The target is a bacterial UDP-glucose 4-epimerase, the enzyme that interconverts UDP-glucose and UDP-galactose. Its sequence, possibly a single domain, is: MNLAVTGGAGFLGYHICKRLSDKFSKIVIIDIAEINKEEYPGNCTFFKVDVRDRQKLKSVLKEVDFVIHSAAALPLWKKKDIFDTNIEGTKNVLTAAEDNGIKRVIFVSSTAVYGVPEKHPIYEDDPLIGVGPYGESKIIAEKICEEFRQKEMCVPIVRPKTFIGTGRLGVFQELSMRM

The site is a helical surface where hydrophobic side chains lie among charged ones. The binder is a 126-residue nanobody that starts as: QVQLQESGGGLVQAGGSLRLSCAASGGTSSINSMAWFRQAPGKAREFAAGINWKDGSTDYEDSVKGRFTISRDNAKNTMYLQMNSLKPEDTAVYYCAASLRYLTYWPYWLYAMDYWGKGTQVTVSS

Computed backbone of the complex, before any changes:
């Protein structure tokens, strides 16, 4: 069984690849950031693809059986890029998976995965705590996941609360249960 | 349960005006954003204009800017769309929609709507 991980160059994506490498024949890493391949398991293959590029996603997901979608814009990116990456990017991943007959896509929601989001509503001095472009875009992305569930695709949504250098197992236990 | 009812559609000559209304009822205190969408024959449903209930801020799709004005009457829980300088290209079914969310980026409002009206036909003759 072959796994694809969007956002696989990030901190969570790296640990997903490390912990799941012995459970899959191949792991396809999809990110816009470069990786040091020597730090990744030997069954990992990297593609530099932005999730906003639907056609490249369709090509890269060929022969993939399972997707973990963890790619997201950072909260400090421009508003347009946050919305396009988190919403259009999620729709593209789900559509490319559907086009390739992939039946299971885990969506990684959560502002805590990258250790940044809770500072932004306060730091931006807006009175809407917990509601900003990043949070709004993730909420809308979750609604898109629900639409694909109605198309009989299995789209579990996980919301990691905290993941900073601790080796926490909660996200990986939930990923294993959803597999 | 929120219910939305559109009215004010009809047939109008190019260059004319129409005013659409959308009355909201049934738990309306939870509404944070409302919008008009339109669907021309054979086309996808598209955002036309939106308004946030919290601060009254508005947004418009580029092709209607300067011709359409969205407004609200909080006492009546009613949203309006004043449509001026109408063109044949404005012919569509116009849908009222509401979201429980405060929305800030109109290109993605379509995916965030929680309630929809049944639509009202607007036909602009040349």
């Amino acid at each position: 069984m072959n796994l694809a991980v969007t956002g696989g160059a990030g901190f969570l994506g790296y640990h997903i690849c490390k912990r799941l490498s012995d459970k899959f024949s191949k792991i396809v890493i999809i990110d816009i950031a470069e990786i040091n391949k020597e730090e990744y398991p030997g069954n990992c293959t990297f593609f530099k693809v932005d999730v906003r590029d639907r056609q490249k996603l369709k090509s890269v997901l060929k022969e993939v059986d399972f997707v973990i979608h963890s790619a997201a814009a950072l909260p400090l990116w421009k508003k347009k890029d946050i919305f396009d990456t988190n919403i259009e990017g999620t729709k593209n991943v789900l559509t490319a998976a559907e086009d390739n007959g992939i039946k299971r896509v885990i969506f990684v929601s959560s502002t805590a995965v990258y250790g940044v989001p809770e500072k932004h509503p306060i730091y931006e001095d807006d009175p809407l705590i917990g509601v900003g472009p990043y949070g709004e875009s993730k909420i809308i992305a979750e609604k898109i996941c629900e639409e694909f569930r109605q198309k009989e695709m299995c789209v579990p949504i996980v919301r990691p609360k905290t993941f900073i250098g601790t080796g926490r197992l909660g996200v990986f236990q939930e990923l294993s249960m959803r597999m | 349960q929120v219910q939305l009812q559109e009215s004010g559609g009809g047939l109008v000559q190019a260059g004319g005006s129409l005013r659409l209304s959308c009355a909201a009822s049934g738990g309306t205190s939870s509404i944070n954003s409302m919008a008009w969408f339109r669907q021309a024959p054979g086309k996808a449903r598209e955002f036309a204009a939106g308004i946030n209930w919290k601060d009254g801020s508005t947004d418009y799709e580029d092709s209607v800017k300067g011709r359409f004005t969205i407004s609200r009457d909080n006492a009546k829980n009613t949203m309006y769309l004043q449509m001026n300088s109408l063109k044949p290209e404005d012919t569509a079914v116009y849908y009222c929609a509401a979201s429980l969310r405060y929305l800030t980026y109109w290109p993605y409002w379509l995916y965030a709507m929680d309630y929809w009206g049944k639509g009202t036909q607007v036909t602009v003759s040349s």

All structures and binding changes described here are computational predictions rather than experimental observations. Residues are numbered sequentially along each chain, not by an antibody scheme.

At the outset, the binder's CDR3 loop covers the target's Phe83, Ile87, Ile139, Ile140 and Ile144, and makes polar contacts with Lys79, Asp84, Lys91, Glu136 and Lys143. Each design is made from, and compared with, the best so far, called the parent sequence.

The first design changes Ala112 to Thr in CDR3, where the alanine rests against the target's Ile140. Predicted binding shows a large regression from the parent sequence. No reliable binding arrangement emerges, perhaps because a branched, polar side chain fits poorly against the isoleucine. Ala112 stays.

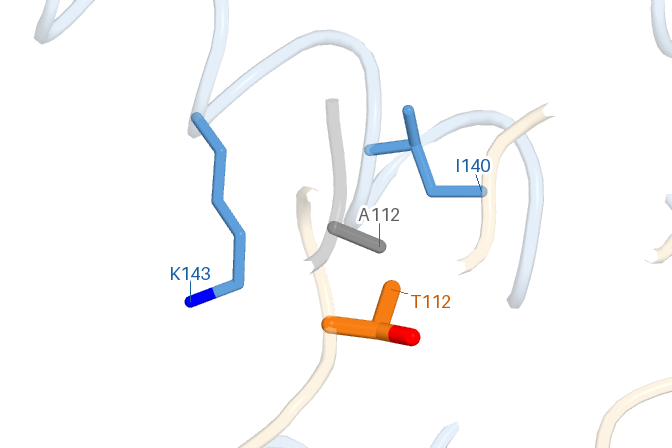
Ala112 to Thr, with the old side chain gray, the new one orange, and target residues Ile140 and Lys143 blue. Only one of the repeated predictions is pictured each time, with dashes for its possible hydrogen bonds; the text follows the consensus of the predictions, so the two can differ.

The next design combines Ser99 to Asp and Leu110 to Thr, at CDR3 positions with no lasting target contact. Its modelled binding greatly underperforms the parent sequence, and it is discarded. The contacts do not explain the loss, and neither substitution can be singled out.

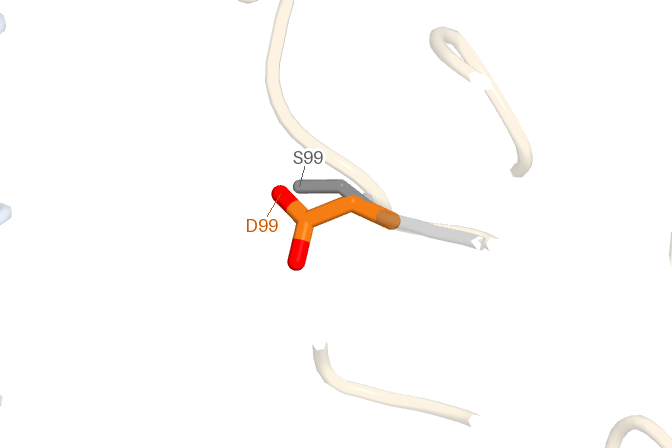
Ser99 to Asp, superimposed on the parent's pose, with no target residue close enough to draw.

Lys54 to Thr in CDR2 is paired with Thr104 to Asn in CDR3. Lys54 has no regular partner, whereas Thr104 makes side-chain and backbone hydrogen bonds with the target's Lys79 and Glu136. With these substitutions, the nanobody is predicted to bind far less tightly. Its placement becomes uncertain, plausibly because asparagine cannot reproduce those bonds, although position 54 may contribute. Neither is kept.

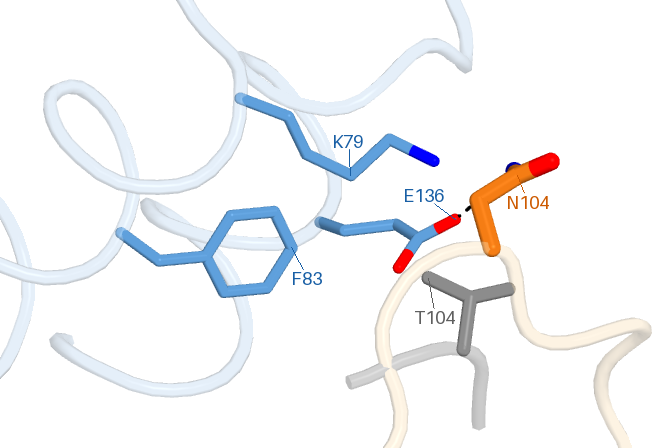
Thr104 to Asn beside target residues Lys79, Phe83 and Glu136.

Tyr105 to Gly concerns a CDR3 ring that lies against the target's Lys79, Lys80 and Phe83. What this substitution does is sharply reduce predicted binding. No well-defined complex remains, probably because glycine cannot cover the phenylalanine and the lysine stems, and also loosens the loop. Tyr105 is retained.

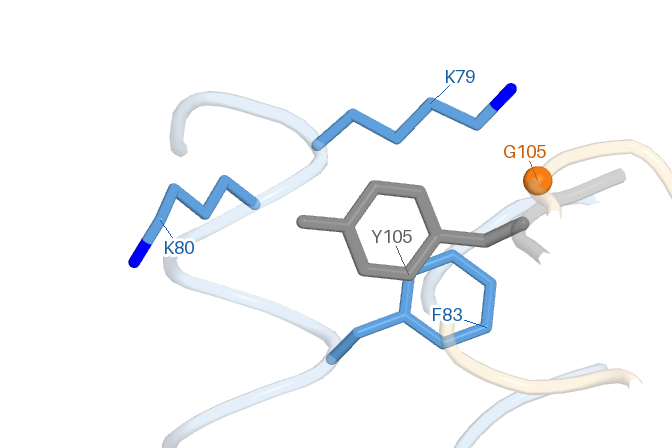
Tyr105 to Gly, superimposed on the parent's pose, with target residues Lys79, Lys80 and Phe83.

Another design joins Ser33 to Thr in CDR1 with Ser99 to Asp and Leu100 to Arg in CDR3. None of the original residues consistently touches the target. If the binder acquires all three, the complex is expected to be more stable. The new residues make no lasting contact either, and the binder's Arg101 now sits near the like-charged target Lys143, so the contacts leave the gain unexplained. Asp99 is evidently tolerated in this company. This design becomes the parent sequence.

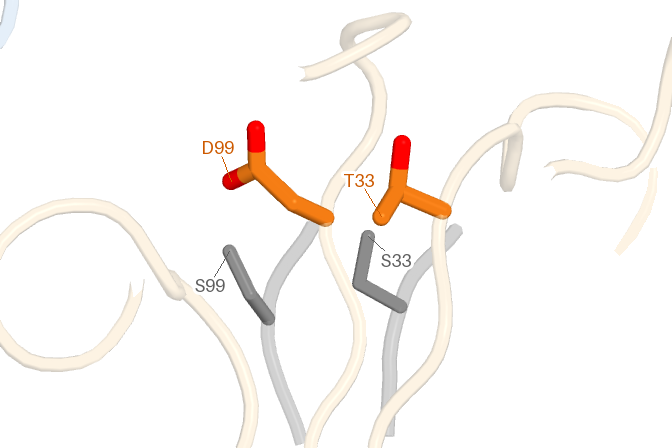
Ser33 to Thr and Ser99 to Asp, with no target residue close enough to draw.

Leu103 to Phe alters a CDR3 residue that leans on the target's Glu136. This substitution greatly weakens predicted affinity. The binder finds no settled position, suggesting that the larger ring is hard to accommodate among its present neighbours. The parent sequence stands.

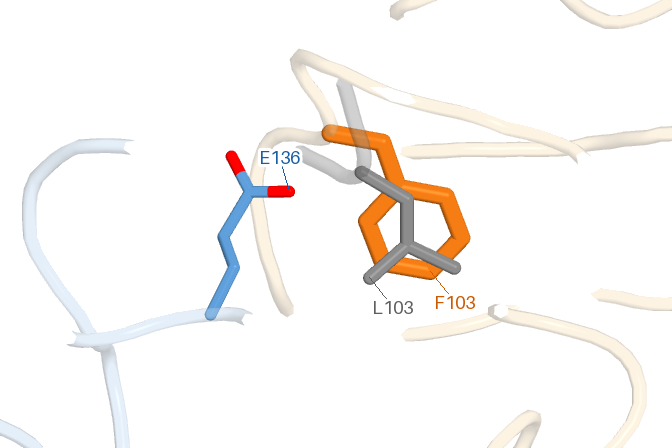
Leu103 to Phe beside target residue Glu136.

Tyr102 to Arg, Thr104 to Gln and Tyr105 to Val come together in CDR3. Tyr102 only grazes the target's Glu136, Thr104 hydrogen-bonds to Lys79 and Glu136, and Tyr105 covers Lys79, Lys80 and Phe83. The computed result is a steep regression from the parent sequence, with no dependable binding geometry. Disturbed hydrogen bonds and lost aromatic packing are both plausible causes, and all three substitutions are dropped.

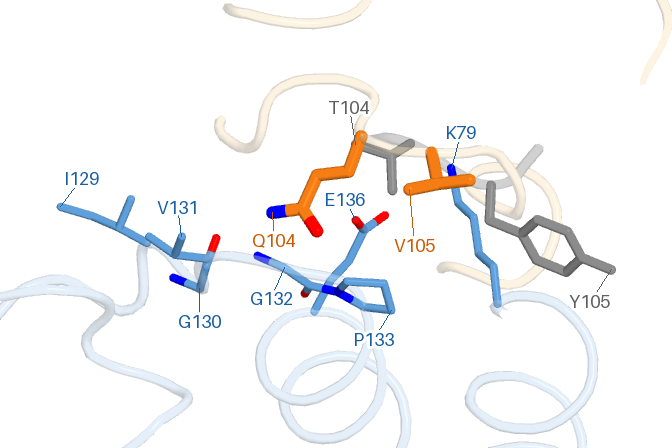
Thr104 to Gln and Tyr105 to Val, superimposed on the parent's pose, with target residues including Lys79, Pro133 and Glu136.

Arg101 to Gly accompanies Thr104 to Lys. In CDR3, Arg101 contacts the target's Ile129 and Ile139 near Lys143, while Thr104 bonds to Lys79 and Glu136. This variant's predicted binding falls far short of the parent sequence, and it is set aside. Its placement is unresolved; glycine may forfeit packing, and a long, positive lysine may fit badly beside the target's Lys79.

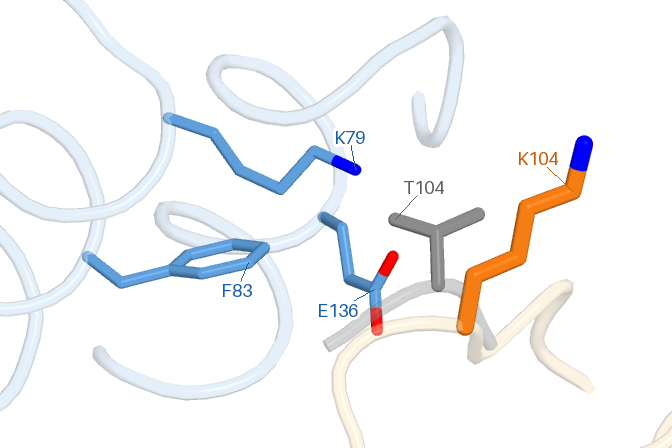
Thr104 to Lys with target residues Lys79, Phe83 and Glu136.

Tyr102 to Arg is next combined with Tyr105 to Ser, replacing the ring that brushes the target's Glu136 and the one over Lys79, Lys80 and Phe83. With this pair, the modelled nanobody binds much less tightly and has no clear orientation. Losing the ring at 105 is a likely cause, given the glycine result, though Arg102 may share responsibility. Neither is carried forward.

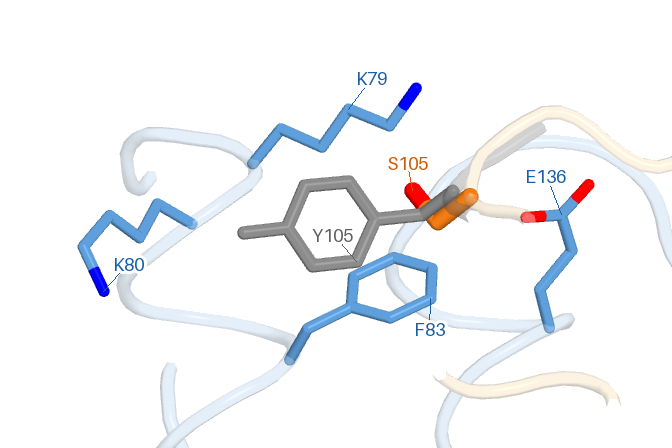
Tyr105 to Ser with target residues Lys79, Lys80, Phe83 and Glu136.

The following design carries Leu103 to Gly, Tyr105 to Phe and Tyr108 to Phe, all in CDR3. Leu103 meets the target's Glu136, and Tyr105 meets Lys79, Lys80 and Phe83. Tyr108 lies against Phe83, Asp84, Ile87 and Glu88, hydrogen-bonding to Asp84. Their combined effect is to reduce predicted binding severely, leaving no convincing complex. Both rings survive, so the missing hydroxyls, the missing leucine side chain, or both may be responsible. The parent sequence is unchanged.

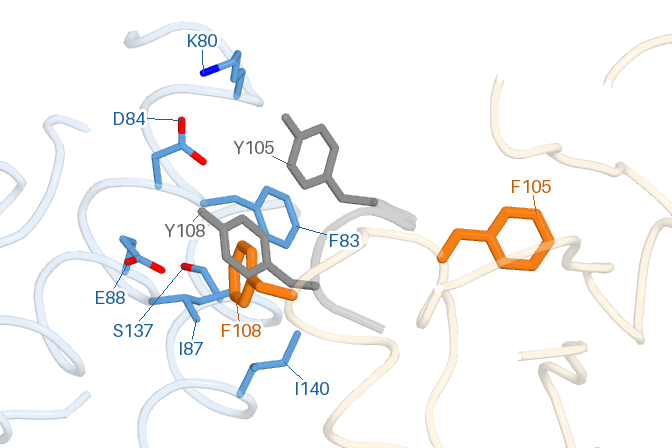
Tyr105 to Phe and Tyr108 to Phe, superimposed on the parent's pose, with target residues including Lys80, Phe83, Asp84 and Ile87.

Arg101 to Tyr, Tyr102 to Gly and Tyr108 to Phe affect, respectively, contacts with the target's Ile129 and Ile139, a glancing touch on Glu136, and the packing and hydrogen bond around Asp84. Should the binder acquire them, the complex is predicted to be far less stable. No arrangement is clearly preferred, and the design is rejected. The lost Tyr108 hydroxyl is again a suspect, but its effect is not isolated.

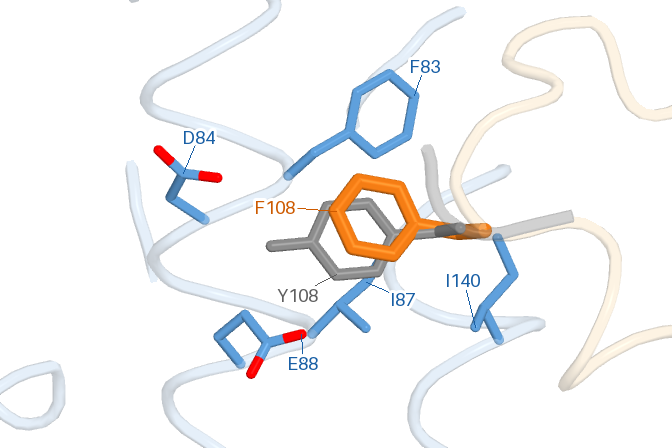
Tyr108 to Phe with target residues Phe83, Asp84, Ile87, Glu88 and Ile140.

Arg101 to Phe now accompanies Leu103 to Phe. The arginine lies on the target's Ile129 and Ile139, close to Lys143, and the leucine on Glu136. Together, these substitutions improve predicted affinity, giving a new parent sequence. Phe101 rests on Ile139, and Phe103 spans Glu136, Ile139 and Ile140. Elsewhere, the binder's Asp99 gains a salt bridge to Lys143 and Tyr105 a backbone hydrogen bond to Glu136. Thr104 loses its backbone bond to Lys79, and Tyr111 trades its hydrogen bond with the target's Lys91 for packing.

Phe103 alone fares poorly in the same parent, so its value depends on position 101. Replacing the arginine may relieve repulsion from Lys143 and let both rings settle on the isoleucines.

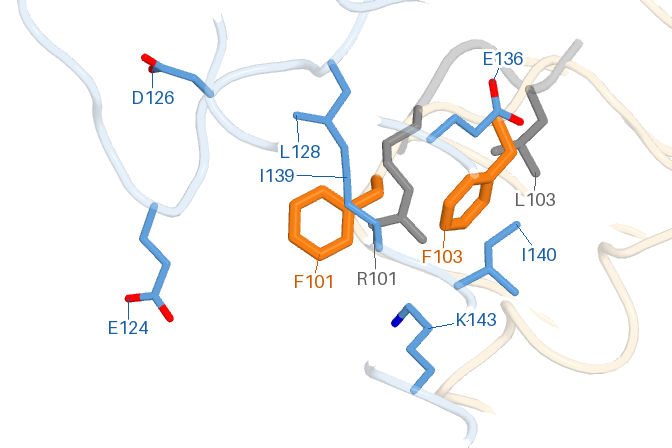
Arg101 to Phe and Leu103 to Phe with target residues including Glu136, Ile139, Ile140 and Lys143.

Asn52 to Arg changes a CDR2 residue without a persistent target contact. Predicted binding shows an improvement on the parent sequence, and Arg52 is carried forward. The arginine has no regular partner either, so direct contacts do not account for the benefit.

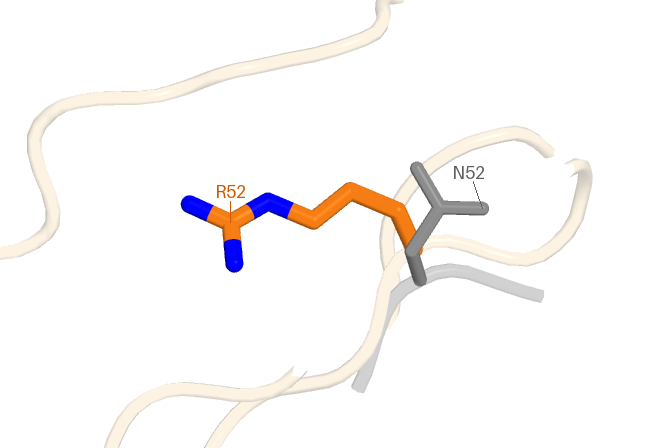
Asn52 to Arg, with no target residue close enough to draw.

Tyr105 to Glu replaces the residue that covers the target's Lys79, Lys80 and Phe83 and shares a backbone hydrogen bond with Glu136. The variant's computed binding greatly underperforms the parent sequence. Glutamate keeps the backbone bond, touches Lys79 and Phe83, and forms a salt bridge with Lys79, but no longer reaches Lys80. The binder's Tyr111 gains contact with Ile87, while Tyr108 loses packing against Asp84 and Glu88. A charge pair apparently cannot replace the broad aromatic surface, and Tyr105 stays.

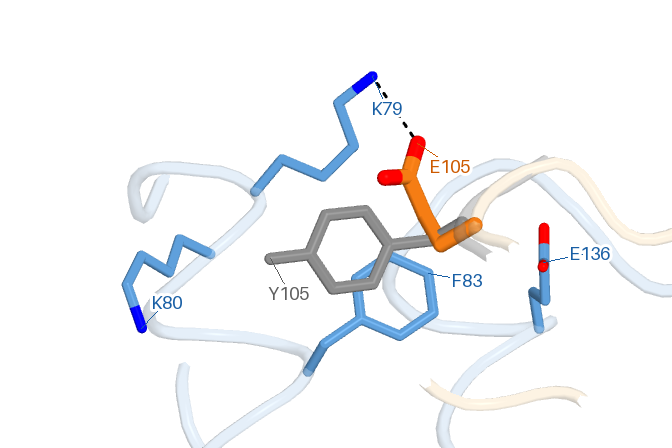
Tyr105 to Glu with target residues Lys79, Lys80, Phe83 and Glu136.

Tyr108 to Leu changes a residue that lies across the target's Phe83, Asp84, Ile87 and Glu88, and now hydrogen-bonds to both acids. With leucine, the nanobody is expected to bind far less tightly. It cannot be placed reliably, probably because leucine lacks tyrosine's reach, flat face and hydroxyl. Tyr108 is retained.

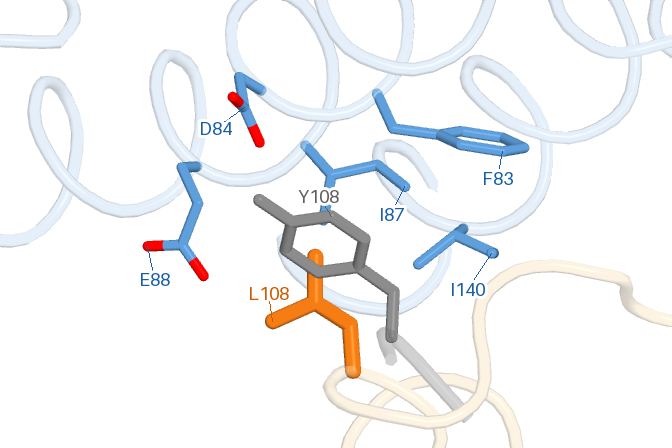
Tyr108 to Leu with target residues Phe83, Asp84, Ile87, Glu88 and Ile140.

The best design overall carries Ser33 to Thr, Asn52 to Arg, Ser99 to Asp, Leu100 to Arg, Arg101 to Phe and Leu103 to Phe. Its interface is modelled with confidence, and its predicted binding is far better than the starting nanobody's. Its sequence is: QVQLQESGGGLVQAGGSLRLSCAASGGTSSINTMAWFRQAPGKAREFAAGIRWKDGSTDYEDSVKGRFTISRDNAKNTMYLQMNSLKPEDTAVYYCAADRFYFTYWPYWLYAMDYWGKGTQVTVSS

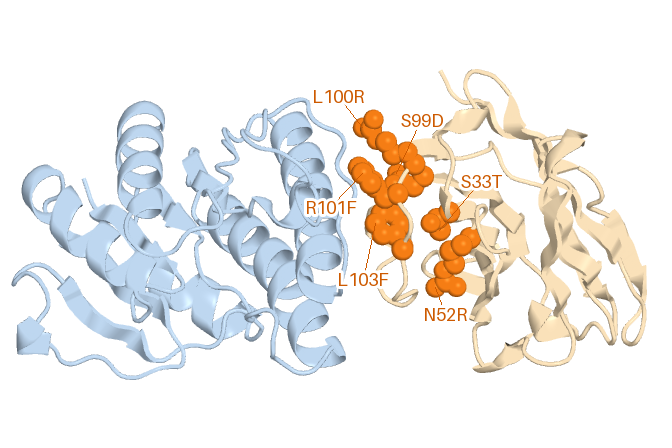
The whole final complex, with the target pale blue, the binder pale orange, and side chains that differ from the start as orange spheres.

Against this target, the predictions favor a CDR3 that lays aromatic rings over the hydrophobic helical surface and supplies partners for the surrounding charges. Binder Phe101 and Phe103, taken together, cover the target's Ile139 and Ile140. Tyr105 and Tyr108 share its Phe83, with Tyr108 also hydrogen-bonding to Asp84 and Glu88, and Tyr111 rests on Lys91 and Ile144. The binder's compact, polar Thr104 bonds to Glu136, its small Ala112 fits against Ile140, and its acidic Asp99 and Asp114 pair with Lys143. Arg52, and the group of Thr33, Asp99 and Arg100, are favored for reasons the contacts do not reveal.

The predictions disfavor replacing the tyrosines at 105 or 108, enlarging Ala112 to threonine, and introducing Phe103 while Arg101 remains. Every design that replaces Thr104 also fares poorly, although none tests that position alone.